The target is ATG12, a ubiquitin-like autophagy protein, from Cryptococcus neoformans var. neoformans serotype D. Its site combines a strand, the partly hydrophobic face of a helix and nearby loops.

Target sequence: MATTTPPLDRLSPAQAQPAVVVRFKSIGSAPIMKNNVFKATAGHKFQAVIMFLRQQLGMKKEDSLFTYINAAFAPAPDDTVGSLYKSFGTEGHLIVNYSNTQAWG

Starting antibody Fv: VH: EVTLKESGPALVKPTQTLTLTCTFSGFDADEIEYQVGWIRQPPGKALEWLANIGAGDNKYYNPSLKNRLTISKDTSKNQVVLTMTNMDPVDTATYYCARFTFLGIHVWGQGTMVTVSS VL: DIQMTQSPSSLSASVGDRVTITCLASEDIDNYLAWYQQKPGKAPKLLIYAADTLQSGVPSRFSGSGSGTDYTLTISSLQPEDFATYYCQQNYDNSRTFGGGTKVEIK

In silico complex, binder last:
Amino acid sequence: MATTTPPLDRLSPAQAQPAVVVRFKSIGSAPIMKNNVFKATAGHKFQAVIMFLRQQLGMKKEDSLFTYINAAFAPAPDDTVGSLYKSFGTEGHLIVNYSNTQAWG
Amino acid sequence: EVTLKESGPALVKPTQTLTLTCTFSGFDADEIEYQVGWIRQPPGKALEWLANIGAGDNKYYNPSLKNRLTISKDTSKNQVVLTMTNMDPVDTATYYCARFTFLGIHVWGQGTMVTVSS
Amino acid sequence: DIQMTQSPSSLSASVGDRVTITCLASEDIDNYLAWYQQKPGKAPKLLIYAADTLQSGVPSRFSGSGSGTDYTLTISSLQPEDFATYYCQQNYDNSRTFGGGTKVEIK
């Protein structure tokens, strides 16, 4: 997959980007993470969340990972964490469901 | 501005344990997109990745050196510490601290030269 | 552990020449490939990430290409300041392996 993901290069001078608290929730048979609450920079792309999750789960290239919010919305890798939080955040968290099969979601 | 600076001994005797500290600023090492890690370079030779630490205290080690390396992080002090046991003259190198993302390394420390000799 | 084989190990070229450096990964790294420039006595500097994306501030004469296991750094018109050693690095898995480096000498 080719990506244009410049989140680290795209910060405006003199602007601090807020952190978004991301809570991961396993769905179906997906492995449960012991530490499931993390921080992400609002201006960064959701691709960073996907890559982090794959690393946490020890996934290989061929392993499928599905991510969604509110049981139905699948974020695009190019969505920013901040825009997702603004649209879907609840009580200070962005809740990201993850699954290794789409049959459950 | 993101900075990282390495500190530790310039000279280590064979068999001793090397401890290096990276003091950084300008980013939150607990955010998911960042890891802090170590790379070394023997004089005139290639770069060699050693270890990274990221959010959730996740640690990653070069498999060929895993038995000799320990990495830890204290985000409240903005520090990452690397230890490497049983040093040998072949471990003489410049040691770099760096901030990693999933795409590569945008910011490097200046490096610190560690010489291993009697 | 993903191995990165970089070639050539060194080369000499004249100002204005087109220079090509290759990097071969032992398995598909899905364009998670970065290129660095290192001058003597200095830390490396990121040139290209994601195989083909120029880092901010890098001159347009640098370009990256490739996919899968085969990647290339090209300098379209070599300049005197491009005398340096170049490294590739995979960022596909957690082992972050570097290539062996290519020393570029200007005649």

Structures are computed, and every effect on binding comes from a calculation rather than an experiment. Numbering runs sequentially along each chain. Binder residues are marked VH or VL, and unmarked residues belong to the target.

Q: VH F102, in CDR-H3, rests against helix residues A48, M51, F52 and Q55. What does VH F102K do to target engagement?

A: Engagement is predicted to weaken, so the starting design remains the running best. No reliable pose emerges, but a charged lysine probably suits this largely nonpolar patch poorly.

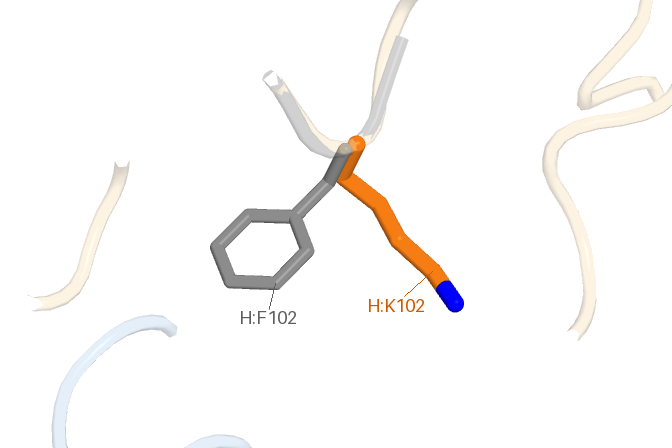
VH F102K, with the old binder overlaid on the new pose and no target residue near enough to draw (close-ups show old side chains gray, new ones orange and target residues blue). Throughout, dashed lines are the polar contacts of just the one model drawn; the description keeps to bonds found in a majority of the models.

Q: In CDR-H1, VH D28 forms a salt bridge with K39. VH I32 packs against F38, A40, V49 and F52 and shares a backbone hydrogen bond with K39. Is VH D28Y + VH I32W worth keeping?

A: No, predicted binding declines sharply, and the binder cannot be placed with confidence. The lost charge, the bulk of tryptophan or both may be responsible.

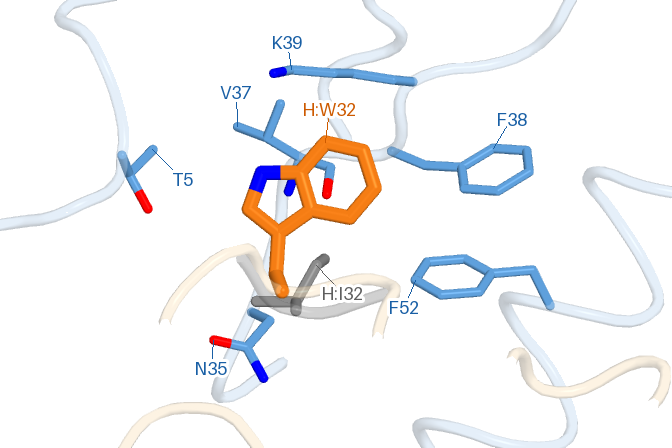
VH I32W with T5, N35, V37, F38, K39 and F52, old binder overlaid on the new pose.

Q: VH E31 touches K39 and T41 on the strand and hydrogen-bonds to T41. If we make VH E31D, do we lose affinity?

A: No, predicted affinity rises slightly, and the edit is carried forward. Aspartate touches A40 and bonds to both the side chain and backbone of T41, while VH E33 loses its bond to that backbone. The shorter acid may fit the strand a little better.

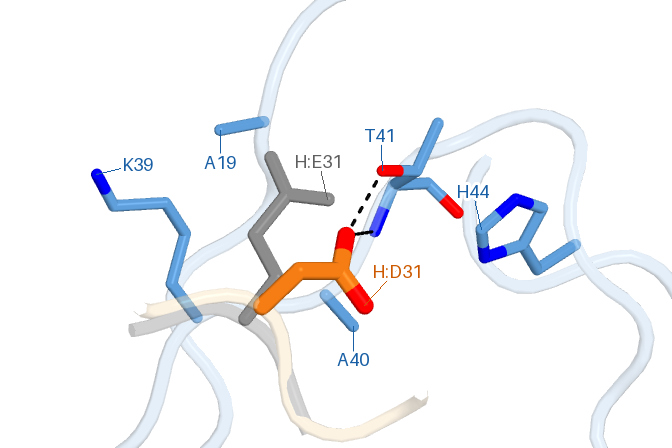
VH E31D beside K39, A40, T41 and H44.

Q: VH I32 and VH F102 cover the hydrophobic patch around F52. In CDR-L3, VL Y92 lies against K60 and K61, bonding to the K61 backbone, and VL N94 grazes Q55. How does engagement respond to VH I32V + VH F102P + VL Y92D + VL N94T?

A: It is predicted to be far weaker, with no trustworthy pose. Removing two aromatic rings plausibly costs packing, though no single edit can be blamed.

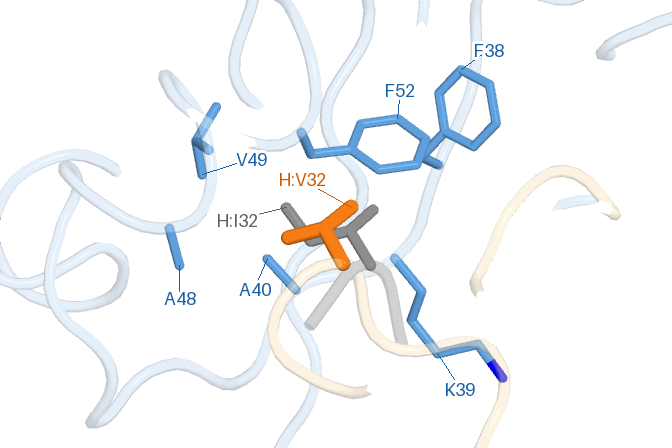
VH I32V among F38, A40, V49 and F52.

Q: VH D30 only brushes K39, while VL Y92 leans on K60 and K61. Is VH D30N + VL Y92D worth adopting?

A: Not especially; predicted binding barely changes, and neither edit is kept. VH N30 still brushes K39, VL D92 scarcely reaches K61, and VL D28 loses its salt bridge to K61. The tyrosine appears dispensable.

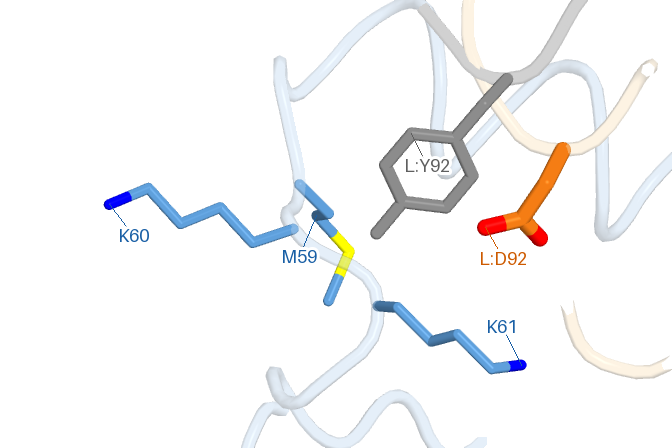
VL Y92D near M59, K60 and K61.

Q: VH D30 sits at the edge of K39, and VH H106, in CDR-H3, has no stable contact. Does VH D30N + VH H106Y cost affinity?

A: No, predicted affinity is about level, and the running best stands. In a shifted pose, VH Y106 meets P7, VH E33 meets L8 and VH Y34 meets D9. Lost packing on A40, A48 and K61 may offset these gains near the target's N-terminus.

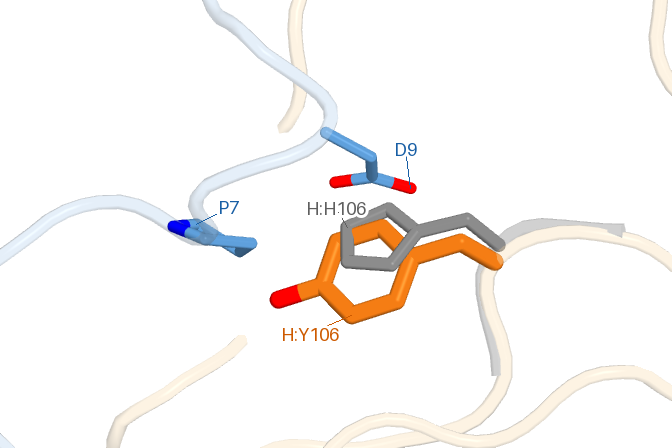
VH H106Y with P7 and D9, old binder overlaid on the new pose.

Q: VH D31 engages A40 and T41, VH Y34 touches H44, VL Y32 in CDR-L1 covers M51, and VL N94 grazes Q55. What engagement do you expect from VH D31Q + VH Y34L + VL Y32L + VL N94D?

A: The prediction is weaker engagement. The pose moves: VH Q31 bonds to T41 and VL D94 to Q55, but VH L34 only skims Q15 and VL L32 lands on L8. Losing contacts with H44, M51 and K61 may outweigh the new bonds.

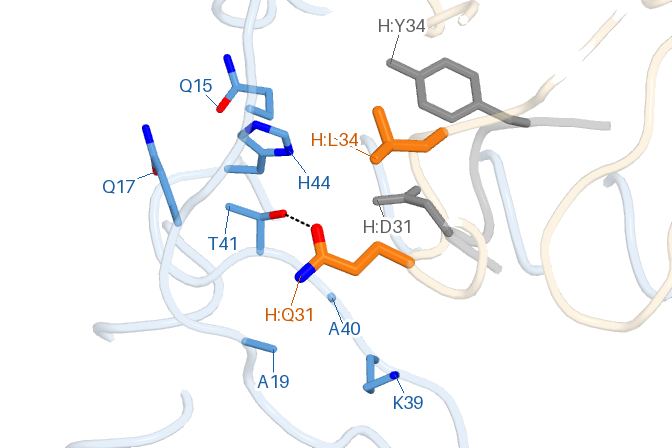
VH D31Q + VH Y34L near Q15, K39, T41 and H44.

Q: VH A55, in CDR-H2, touches F38. VL D30 pairs with K61, VL Y32 covers M51, and VL Y92 contacts K60 and K61. Is VH A55K + VL D30W + VL Y32K + VL Y92V worth keeping?

A: No, predicted binding drops steeply, and the pose is too uncertain to read. Placing lysines at nonpolar contacts while removing a salt bridge is a plausible cause.

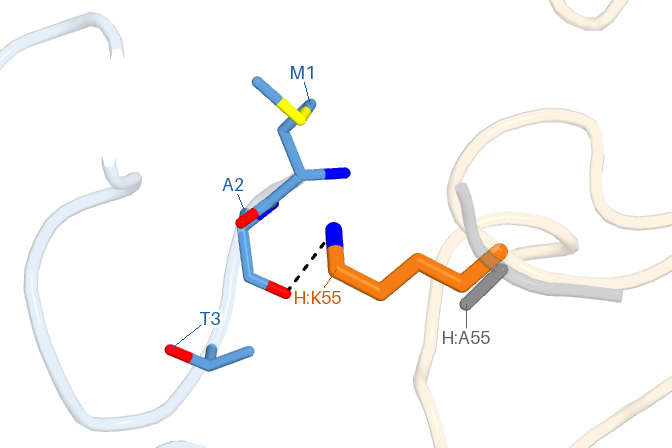
VH A55K with M1, A2 and T3, old binder overlaid on the new pose.

Q: VH D30 brushes K39, VH D31 bonds to T41, VH A55 touches F38, and VH F102 rests on the helix. Do we lose affinity with VH D30W + VH D31Y + VH A55M + VH F102K?

A: Yes, predicted affinity falls a long way, leaving no dependable pose. VH F102K is already unfavorable alone, and the three larger side chains may also crowd the strand.

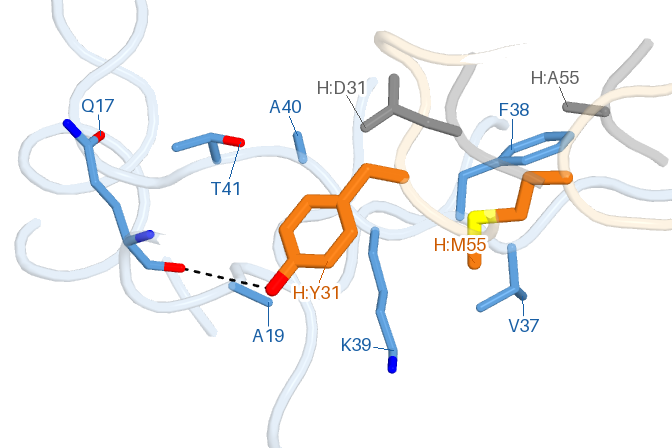
VH D31Y + VH A55M near F38, K39, A40 and T41.

Q: VH D30 grazes K39, VH I32 sits between strand and helix, VH H106 lacks a steady partner, and VL Y92 contacts K60 and K61. How does VH D30S + VH I32V + VH H106D + VL Y92D affect engagement?

A: Little change is predicted, so the running best stays. Valine keeps isoleucine's partners, and VL D92 takes over the K61 salt bridge from VL D28. Contacts seem mostly preserved or traded, though opposing effects could be cancelling.

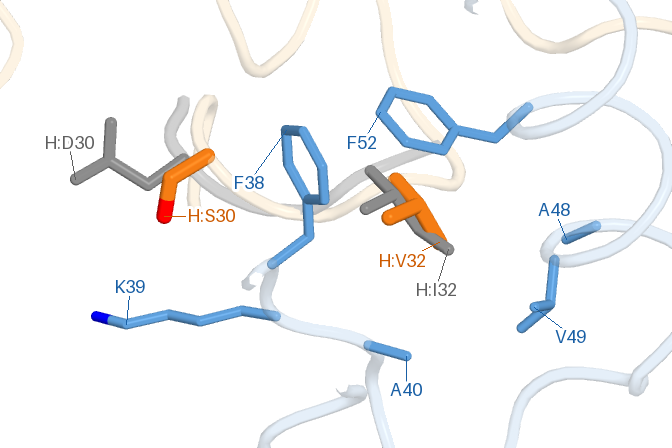
VH I32V + VH D30S with F38, K39, V49 and F52.

Q: VH F102 spans A48, M51 and F52. Would VH F102I be worth adopting?

A: No, modelled binding declines. Isoleucine retains only M51. Hydrophobicity alone seems insufficient, probably because a branched chain lacks the ring's reach and flat face.

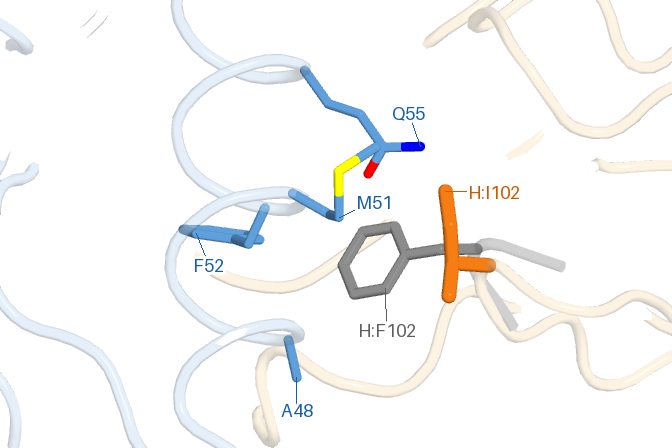
VH F102I facing A48, M51, F52 and Q55.

Q: VH D31 touches A40 and bonds to T41, while VL Y32 lies on M51. If we make VH D31Q + VL Y32L, do we lose affinity?

A: No, we gain predicted affinity, and both edits enter the running best. VH Q31 packs against K39 and bonds to T41, VH E33 regains A40 and T41, and VL L32 keeps M51, a natural partner for leucine. Either edit could supply the gain. Since this pair also appears in round 7, the decline there points to VH Y34L, VL N94D or both.

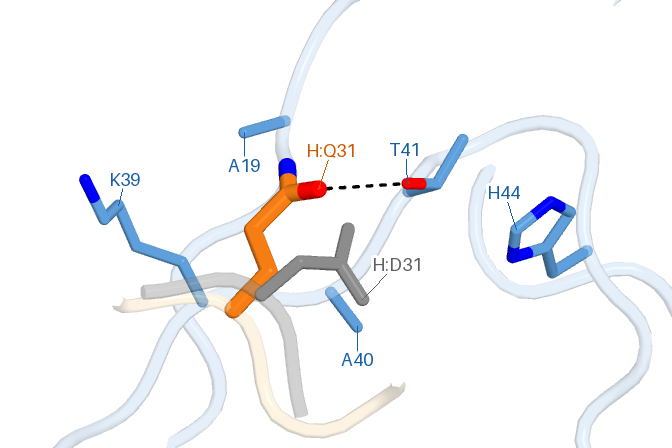
VH D31Q beside K39, A40, T41 and H44.

Q: VH D30 skims K39, VH H106 has no lasting contact, VL L32 touches M51, and VL Y92 meets K60 and K61. What happens to engagement with VH D30N + VH H106Y + VL L32Y + VL Y92D?

A: It is predicted to weaken. The binder shifts, with VH N30 bonding to the K39 backbone, VH Y106 bonding to D9 and VL D92 pairing with K61. Hydrogen bonds to Q55 and Q56 disappear and VH F102 leaves A48, which may cost more than the new contacts return.

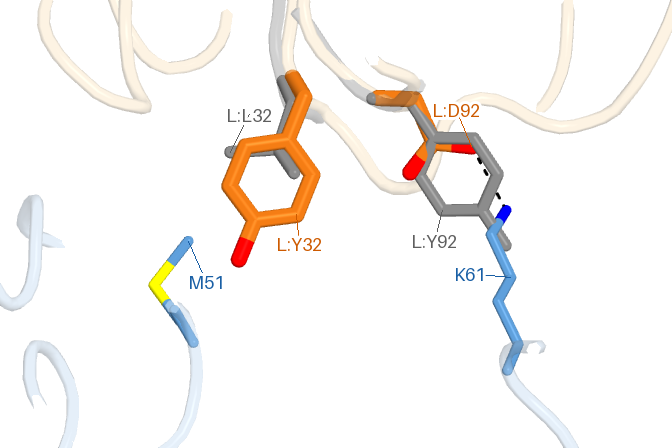
VL Y92D + VL L32Y with M51 and K61, old binder overlaid on the new pose.

Q: VH F102 now covers A48, M51, F52 and Q55. Is VH F102P worth keeping?

A: No, computed binding declines. Proline touches only T5, and both VH Q35 and VL N94 lose their bonds to Q55. Its small, rigid ring probably cannot cover the helix and may reshape the loop.

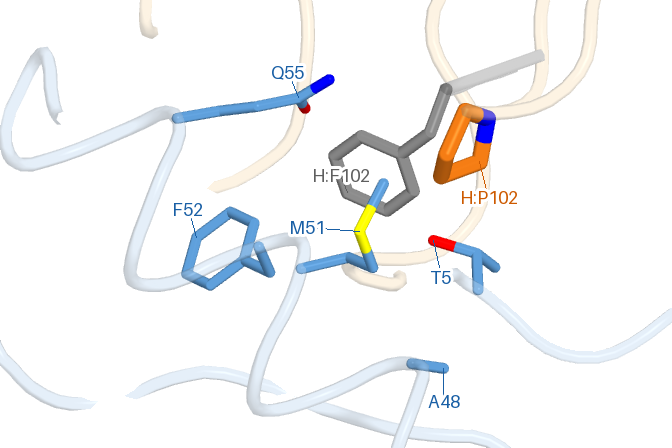
VH F102P with T5, A48, M51, F52 and Q55.

Q: VL D28, in CDR-L1, forms a salt bridge with K61. Does VL D28Q cost affinity?

A: Yes, predicted affinity falls. Glutamine still touches K61, but the pose shifts and VL E27 loses its salt bridge to K60. These adjacent lysines appear to favor acidic partners.

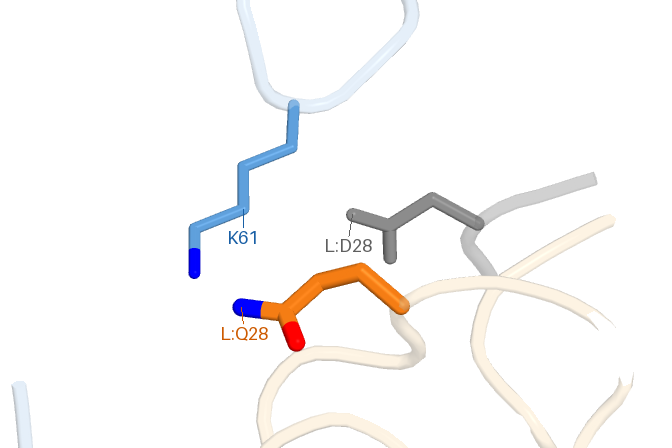
VL D28Q next to K61.

Q: VL L32 rests on M51, and VL Y92 on K60 and K61. What does VL L32Y + VL Y92D do to engagement?

A: Weaker engagement is predicted. VL Y32 bonds to Q47 instead of packing on M51, and VL D92 pairs with K61 as VL E27 and VL D28 lose their salt bridges. VL Y92D is tolerated in rounds 5 and 10, so suspicion falls on losing the leucine, though that edit is not isolated.

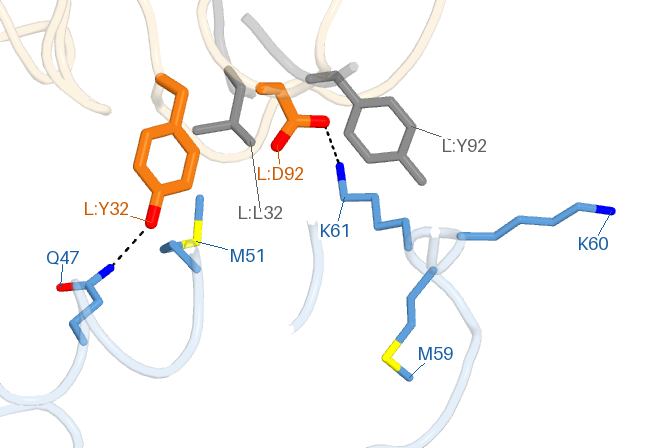
VL Y92D + VL L32Y near Q47, M51, K60 and K61.

Q: VH I32 nestles among F38, A40, V49 and F52, with a backbone bond to K39. Is VH I32V alone worth adopting?

A: No, predicted binding declines. Valine keeps the backbone bond but loses V49, and VH F102 loses F52. Isoleucine's extra carbon probably helps fill this space. The cost may depend on context, since valine reaches V49 in round 10.

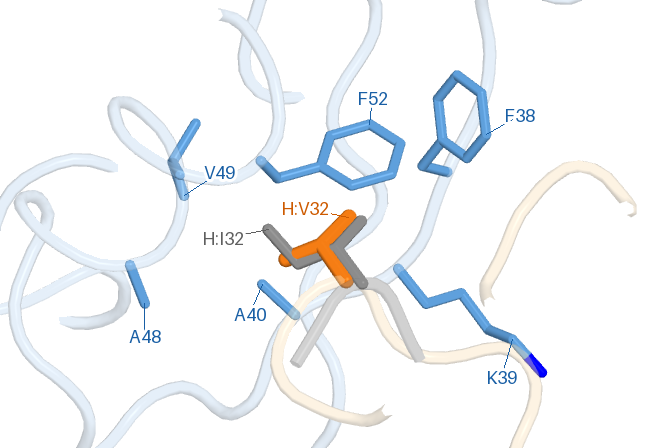
VH I32V among F38, K39, A40, V49 and F52.

Q: VH Q31 contacts K39 and T41, VH Y34 grazes H44, VH H106 has no steady partner, and VL Y92 lies on K60 and K61. Do we lose affinity with VH Q31D + VH Y34F + VH H106Y + VL Y92D?

A: No, a slight gain is predicted, and all four edits are kept. In a shifted pose, VH Y106 packs against D9 and R10 and bonds to the R10 backbone. VL D92 pairs with K61, VH D31 bonds to T41, and VH F34 has no stable contact. VH D30 gains a backbone bond to K39 and VH I32 reaches F24, while VH E33 releases A40 and T41. The broader footprint may explain the gain, but no edit can take sole credit.

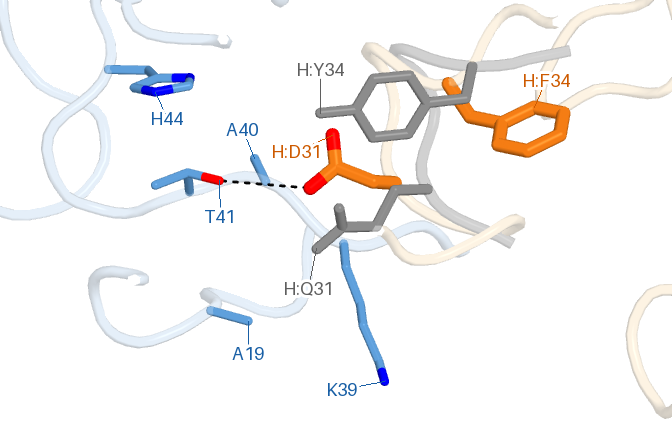
VH Q31D + VH Y34F beside K39, A40, T41 and H44.

This last design is the best overall, differing from the start by VH E31D + VH Y34F + VH H106Y + VL Y32L + VL Y92D. Its predicted binding is far better than the starting design's, and its interface is modelled with moderate confidence.

Final design: VH: EVTLKESGPALVKPTQTLTLTCTFSGFDADDIEFQVGWIRQPPGKALEWLANIGAGDNKYYNPSLKNRLTISKDTSKNQVVLTMTNMDPVDTATYYCARFTFLGIYVWGQGTMVTVSS VL: DIQMTQSPSSLSASVGDRVTITCLASEDIDNLLAWYQQKPGKAPKLLIYAADTLQSGVPSRFSGSGSGTDYTLTISSLQPEDFATYYCQQNDDNSRTFGGGTKVEIK

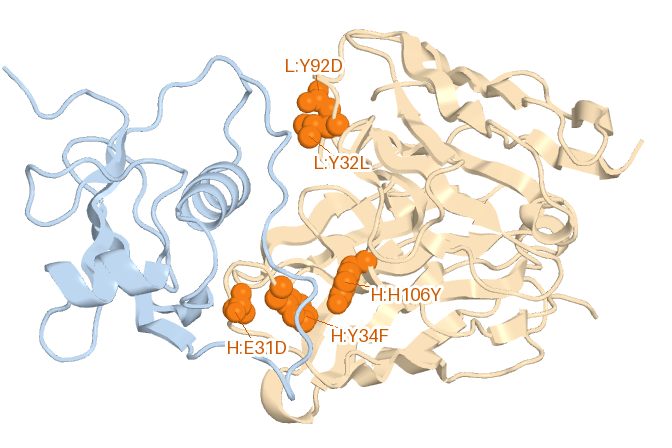
The final complex, with the target pale blue, the binder pale orange and side chains that differ from the start as orange spheres.

The predictions favor a hydrophobic center: phenylalanine at VH 102 across A48, M51 and F52, and isoleucine at VH 32 between strand and helix. Along the strand, they favor backbone pairing with K39, an acid at VH 28 for that lysine's charge, and aspartate or glutamine at VH 31 to bond with T41. K61 suits a nearby acid, at VL 28 or VL 92, while Q55 and Q56 suit hydrogen-bonding partners. Leucine at VL 32 and tyrosine at VH 106 have support only in combinations. The predictions argue against lysine, isoleucine or proline at VH 102, shortening VH 32, and removing an acid near K61 without replacing it. Less certainly, they discourage bulky additions along the strand and lysines at nonpolar contacts.